Fitting a Helical Minibinder to Translation Initiation Factor IF-3

A protein surface that mixes hydrophobic side chains with lysines and arginines poses a chemical problem: a binder must cover the nonpolar groups while leaving the charged ones either water or a suitable partner. The site considered here, on bacterial translation initiation factor IF-3, was such a surface, and a 64-residue minibinder met it with two helices. All structures, and all verdicts on binding, were computed rather than measured.

The target sequence was: MGGKNRVRKNEEIRISEIRLIDEEGEQLGIYETKRALYLARGKNLDLVEISPTAKPPVCKIMDFGAFLYQKKKDQKEQKKAQKTHSQKEIKFGIRISDNDFEVRIKKAIKFLEKGSSVKVVLQFKGREFTHPEIGLKRIEEMALALEEIAKQEFEPKSQGRSIVTEFRPLSKKEK

The starting binder sequence was: QPPMTRKERIRELEAEQEAYSEEFQRVAERAERNGSEEDREELRDLLDLLEDVMFLYQEELEKQ

The predicted pose of the binder on its target:
Amino acid sequence: MGGKNRVRKNEEIRISEIRLIDEEGEQLGIYETKRALYLARGKNLDLVEISPTAKPPVCKIMDFGAFLYQKKKDQKEQKKAQKTHSQKEIKFGIRISDNDFEVRIKKAIKFLEKGSSVKVVLQFKGREFTHPEIGLKRIEEMALALEEIAKQEFEPKSQGRSIVTEFRPLSKKEK
Amino acid sequence: QPPMTRKERIRELEAEQEAYSEEFQRVAERAERNGSEEDREELRDLLDLLEDVMFLYQEELEKQ
């Protein structure tokens, strides 16, 4: 449920139980909201509802103001700077469902928008290697989905029990 | 294709949040059982994605 005017934090979180993530990003498990808020206040931080639609909702202990400030600063720097170096990996099997595949595409898009390259690894299990063409079709579908924002660096090639390829973000000139 | 309206952008951000939250929930439950390093890394990546969507959503909500 989208909030009316803003992301919920602290006392605005009305649900009684949440999945708690600490300020270092570690999952602490299921907490009573009041207890989680107490922990956040003890650290002079906020309790922020990251995911209201999860069951239970996911909340993180963080300095929300500093988070917004840093994200805004990063957004400006990303618009001015060329891409930098981080490589992210996305794996899937030959029989990936359409829904799981769409999740992989969305992750790839986000990584590419942040300036990361994306290594795609098609993983074979058991005797799936006898029909690699099905998985190669998925890689082709991903390439088409990414064509407006990424360049495929090389044709998919064998690497051990996998087929790999790589997508890099398009430069400003290539756009 | 015309630029997306504010309402369309909000709907897309909500859909992304929902998709990443479903994946986060699945991986979180698996990590609780097994504690694998691969699952922890995937949770960190999903958390970054959720935080990015939250930031963009907050930005869109602040527009009028």

Each candidate was made from the best design so far, called the parent sequence, and compared with it.

Once Gln17→Ala and Asp48→Ser were introduced, the predicted interaction persisted essentially unaltered. In the binder's first helix, Gln17 had hydrogen-bonded to target Ser51 and Thr53, whereas alanine rested against target Met1. Position 48, in the second helix, made no stable contact in either form. The lost hydrogen bonds seemed dispensable, but the parent sequence was kept.

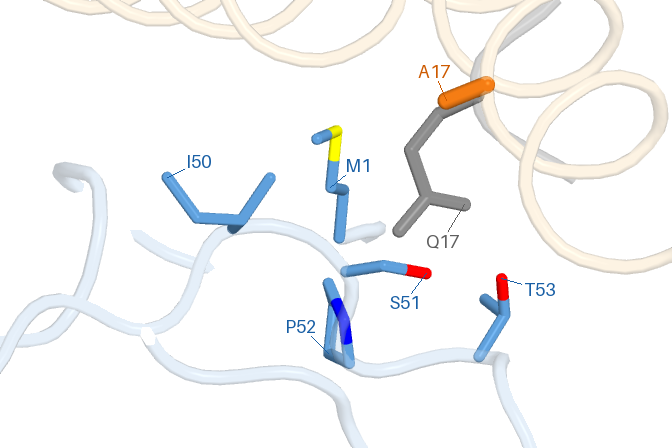
Gln17→Ala is shown near target Met1, Ser51, Pro52 and Thr53, with the old side chain gray, the new one orange and target residues blue. These views use one predicted model apiece and draw its polar contacts as dashes; the discussion ignores those that don't recur across predictions.

Tyr20→Phe, Ala28→Ser and Leu61→Asn together probably made no difference to modelled binding. Phe20 extended its contact from target Lys106 to Lys107 and Lys110, and Asn61 hydrogen-bonded to the backbone of target Asn5. Ser28, however, lost alanine's contact with target Arg19. Small gains and losses may have cancelled.

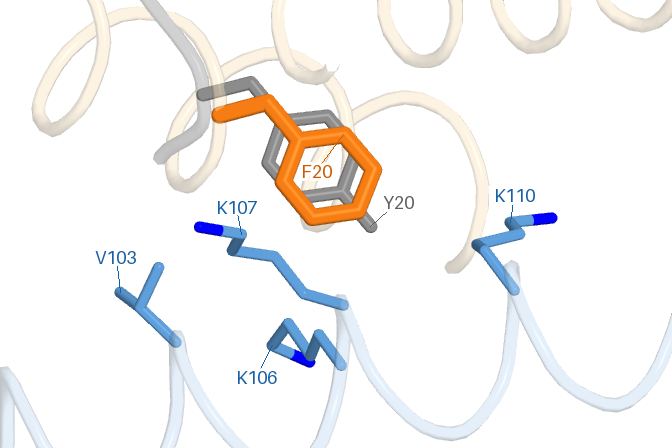
Tyr20→Phe is shown beside target Lys106, Lys107 and Lys110.

The combination of Gln17→Met, Gln58→Tyr and Glu59→Gln appeared inconsequential for predicted binding. Tyr58 exchanged a hydrogen bond to the backbone of target Val7 for broader packing against Val7, Phe64 and Leu68. Meanwhile, Met17 only grazed the target and Gln59 gave up a salt bridge to target Lys72, possibly offsetting any benefit from the ring.

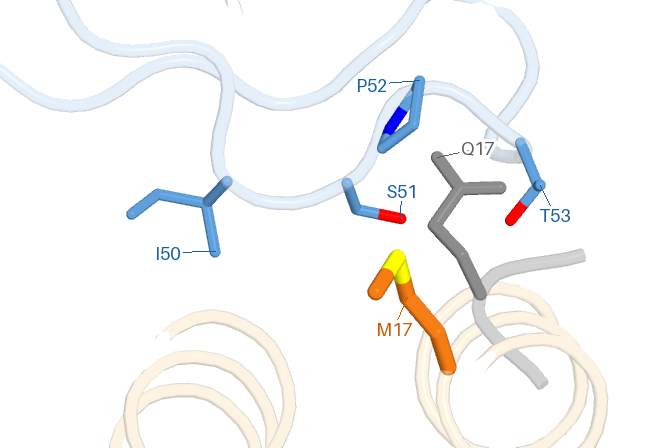
Gln17→Met is shown with target Ile50, Ser51, Pro52 and Thr53.

Computed binding by the candidate carrying Glu29→Lys and Phe55→Asn trailed far behind that of the parent sequence. Phe55 had lain along a target helix, against Phe67, Leu68, Lys71, Lys72 and Gln75; the small, polar asparagine reached only Phe67 and Lys71. Since Glu29 had scarcely met target Arg19, loss of the ring was the likelier cause.

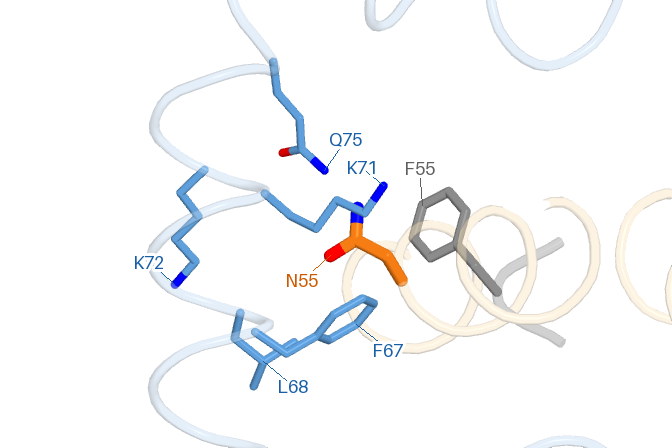
Phe55→Asn is shown against target Phe67, Leu68, Lys71, Lys72 and Gln75.

With Glu18→Lys, Glu32→Pro and Phe55→Leu, the expected affinity sank far below that of the parent sequence. Leu55, although hydrophobic, retained only target Lys71, suggesting that this site needed the breadth of a ring. Pro32 also removed a salt bridge to target Arg19 and may have strained the first helix, so the blame could not be assigned. Position 18 remained peripheral.

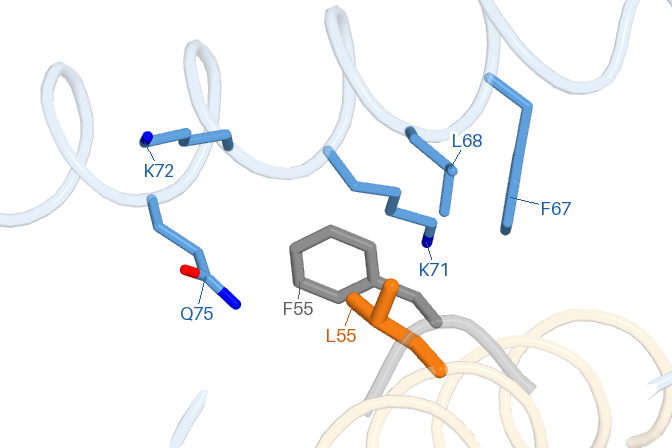
Phe55→Leu is shown against target Phe67, Leu68, Lys71, Lys72 and Gln75.

The candidate bearing Gln25→Asn and Met54→Phe was predicted to bind more tightly than the parent sequence. Phe54 touched the same target residues as methionine (Val7, Val48, Ile50, Phe64 and Phe67), but a rigid ring may have filled that hydrophobic pocket better. Asn25 kept a hydrogen bond to the backbone of target Lys55 and added bonds to Arg19 and the Pro56 backbone. The binder also shifted on the target. Neither mutation was tested alone, and both passed into the new parent sequence.

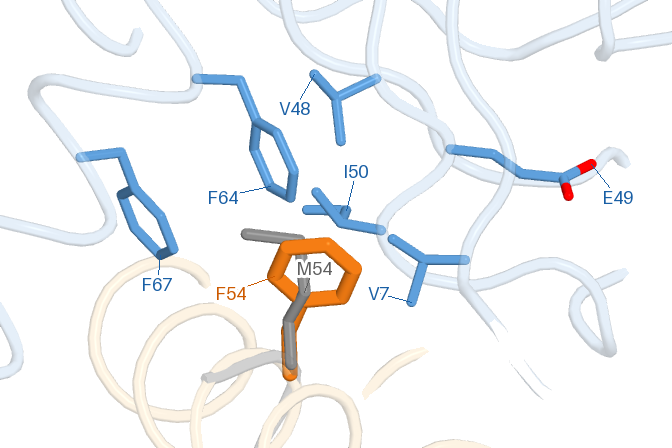
Met54→Phe is shown among target Val7, Val48, Ile50, Phe64 and Phe67, with the old binder superimposed on the new pose.

Once Glu32→Gln, Leu43→His and Leu47→Tyr were introduced, the modelled interaction weakened. Leu47 had fitted against target Ile21, Gly25 and Lys60, but the bulkier tyrosine kept only Lys60. His43 met target Gln27, and although Gln32 lost the salt bridge to target Arg19, binder Glu29 formed one instead. A poorer fit at position 47 was therefore a plausible cause.

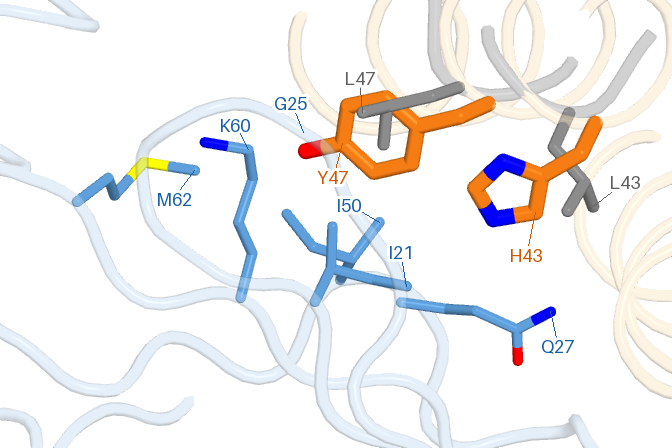
Leu47→Tyr and Leu43→His are shown with target Ile21, Gly25, Gln27 and Lys60.

Ala15→Arg, Ser21→Gly and Gln58→Tyr together improved predicted binding. Tyr58 added target Phe64 to its contacts with Val7 and Leu68, while Arg15 made no lasting contact. Gly21 surrendered a hydrogen bond to target Ser51, but the binder shifted, bringing its Glu16 to target Lys110 and its Glu22 to target Ala54 and Lys55. Tyr58 had brought no net gain earlier, so it may have depended on its companions, or glycine may have let the helix settle. All three mutations entered the parent sequence.

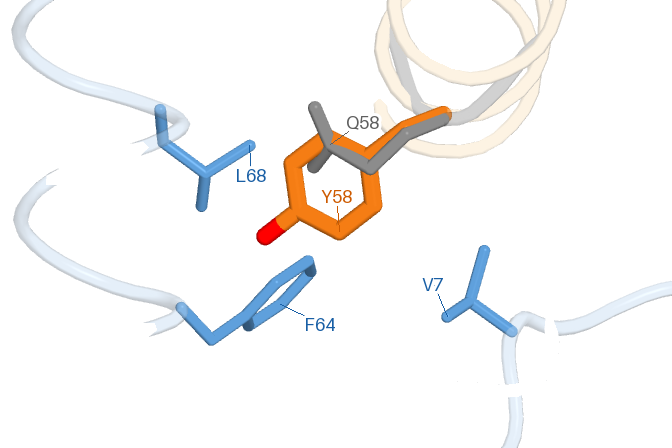
Gln58→Tyr is shown with target Val7, Phe64 and Leu68, with the old binder superimposed on the new pose.

The set Glu22→Leu, Tyr57→Ile and Glu59→His appeared neutral for computed binding. Leu22 still lay against target Ala54 and Lys55, and Tyr57 had made little contact to lose. His59 abandoned target Lys72 and Gln75, again suggesting that the salt bridge from this position contributed little.

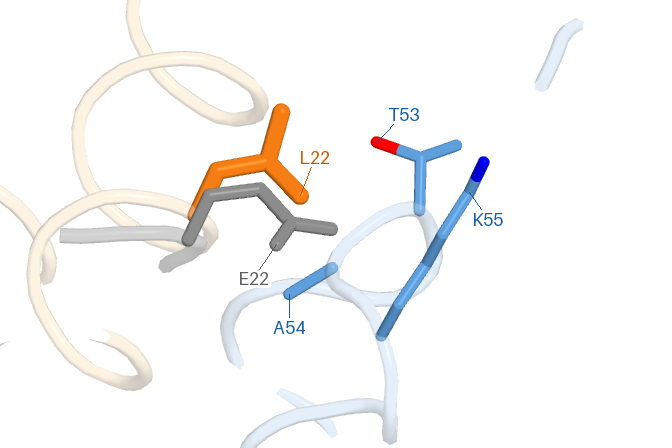
Glu22→Leu is shown beside target Thr53, Ala54 and Lys55.

Predicted binding by the candidate with Arg44→His, Leu47→Val and Leu61→Trp resembled that of the parent sequence. His44 replaced a salt bridge to target Glu26 with a hydrogen bond, and Trp61 covered target Asn5 and Arg6 as leucine had. Unlike tyrosine, Val47 held both target Ile21 and Lys60, consistent with a preference for compact aliphatic groups there.

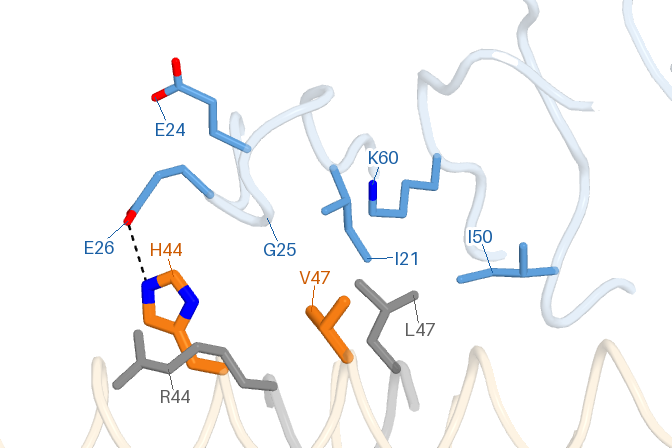
Leu47→Val and Arg44→His are shown with target Ile21, Gly25, Glu26 and Lys60.

With Leu50→Lys and Asp52→Gln, the expected affinity fell below that of the parent sequence. Lys50 gained a hydrogen bond to target Ser51 but placed a charge beside the nonpolar Ile50. Gln52 lost the salt bridges to target Lys71 and Lys114, and the binder moved. Either mutation could have been responsible, and both made the binder more positive against a lysine-rich surface.

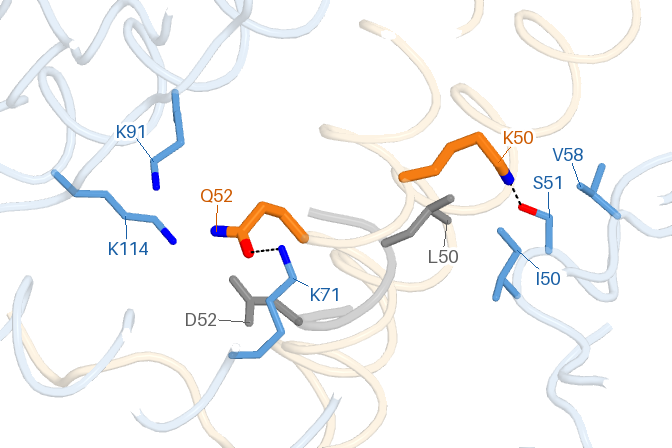
Leu50→Lys and Asp52→Gln are shown with target Ile50, Ser51, Lys71 and Lys114.

The candidate carrying Glu23→Lys, Glu32→Leu and Arg44→Val was modelled to bind about as tightly as the parent sequence. Lys23 made no stable contact, Leu32 leaned on target Gln27 without bridging to Arg19, and Val44 released target Glu26. These salt bridges were evidently expendable, as is common where water competes for charges. By inference, the earlier losses involving position 32 owed more to the accompanying mutations, or to proline itself.

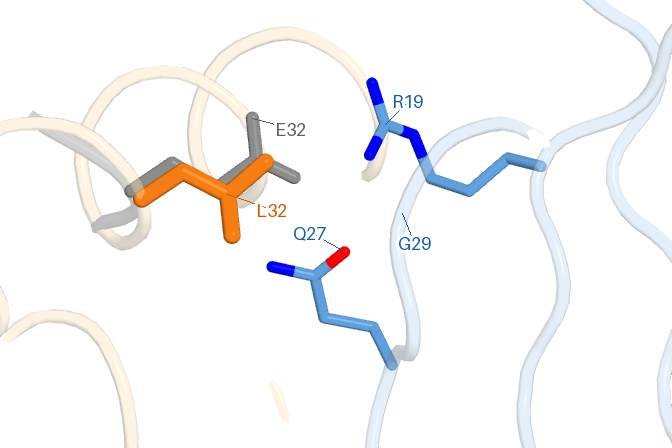
Glu32→Leu is shown near target Arg19, Gln27 and Gly29.

Once Ala28→Glu, Phe54→Leu and Tyr58→Val were introduced, the predicted interaction weakened. Leu54 no longer reached target Val48 or Ile50, and Val58 kept only target Leu68. Glu28 gained a salt bridge to target Arg19. The smaller side chains probably left the hydrophobic patch underfilled, although the glutamate may have carried its own cost.

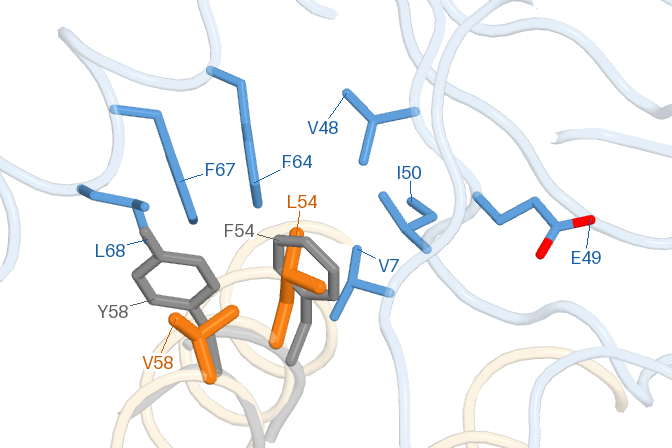
Phe54→Leu and Tyr58→Val are shown among target Val7, Val48, Ile50, Phe64, Phe67 and Leu68.

Ala28→Asp with Glu42→Asn severely impaired computed binding. Asp28 formed a salt bridge to target Arg19, but hydrogen bonds from binder Glu22 to the target Lys55 backbone and from binder Glu32 to target Gln27 disappeared. Position 42 only brushed the target before and after. Aspartate, a poor helix former that is costly to desolvate, may have unsettled the first helix, though its effect was not isolated.

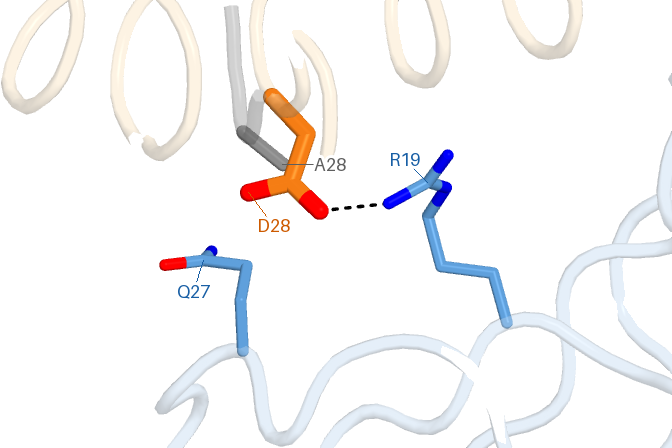
Ala28→Asp is shown beside target Arg19 and Gln27.

The combination of Glu18→Asn, Asn25→Val and Tyr57→Arg appeared inconsequential for modelled binding. Val25 lost the hydrogen bonds to target Arg19, Lys55 and Pro56, while Asn18 bonded to target Thr53 and Arg57 to the backbone of target Asn5. Either the new bonds compensated, or those of Asn25 had mattered little.

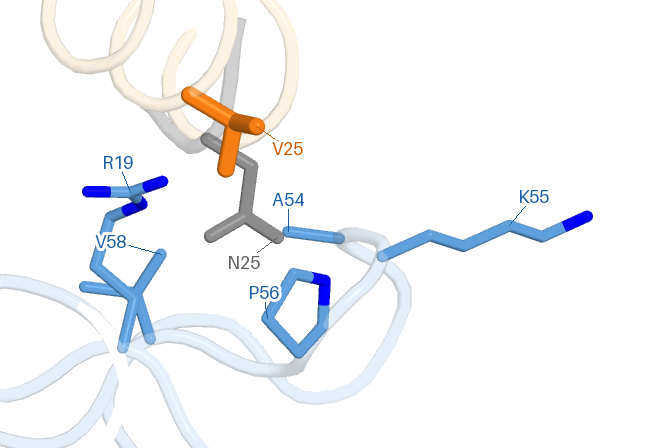
Asn25→Val is shown with target Arg19, Lys55, Pro56 and Val58.

Predicted binding by the candidate with Gly21→Phe and Glu42→Asp fell far short of that of the parent sequence. Phe21 reached target Val58, and Asp42 formed salt bridges to target Arg104 and Lys107. However, binder Gln17 lost its backbone hydrogen bond to target Ser51, and binder Glu22 lost its hold on target Ala54 and Lys55. The ring probably wedged the first helix away from this loop, although position 42 could not be cleared of blame.

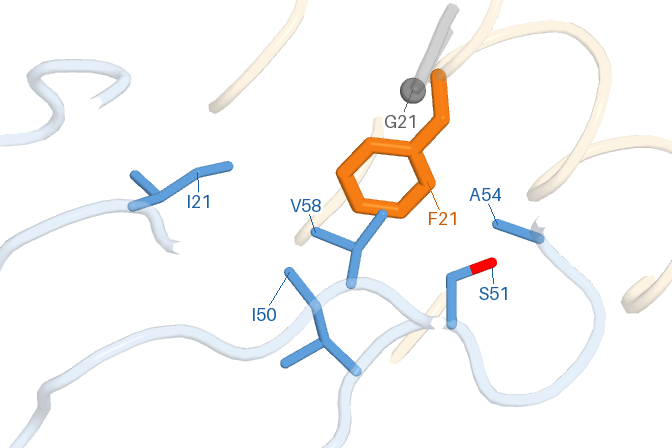
Gly21→Phe is shown among target Ile21, Ile50, Ser51, Ala54 and Val58.

The best design overall carried Ala15→Arg, Ser21→Gly, Gln25→Asn, Met54→Phe and Gln58→Tyr. It was predicted to bind far better than the starting design, and its interface was modelled with confidence.

Its sequence was: QPPMTRKERIRELEREQEAYGEEFNRVAERAERNGSEEDREELRDLLDLLEDVFFLYYEELEKQ

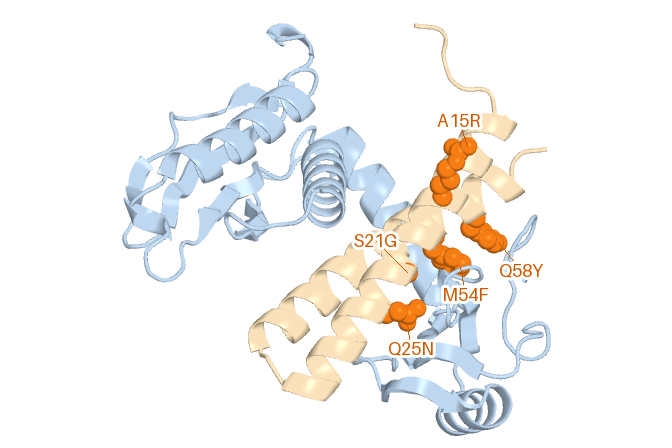
The whole final complex is shown with the target pale blue, the binder pale orange and the side chains that differ from the start as orange spheres.

Because mutations were tested in groups, the preferences of single positions remained inferences. The predictions chiefly favored an aromatic face on the binder's second helix: Phe54 in the pocket formed by target Val7, Val48, Ile50, Phe64 and Phe67, Phe55 along the target helix from Phe67 to Lys72, and Tyr58 over target Val7, Phe64 and Leu68. Beside this face they favored leucine or valine at binder position 47, leucine at 50, and aspartate at 52 facing target Lys71. On the first helix they favored small residues, with glycine at 21 and alanine, or perhaps serine, at 28. Binder positions 25, 44, 57, 59 and 61 tolerated quite different side chains.

The predictions disfavored candidates with smaller replacements for the aromatic residues, rings at 21 or 47, acids at 28, proline at 32, or lysine at 50 together with a neutral 52. Changes to Glu42 also warranted caution, since both accompanied large losses. On the whole, they favored filling the hydrophobic patch and leaving the first helix room to lie close over adding salt bridges.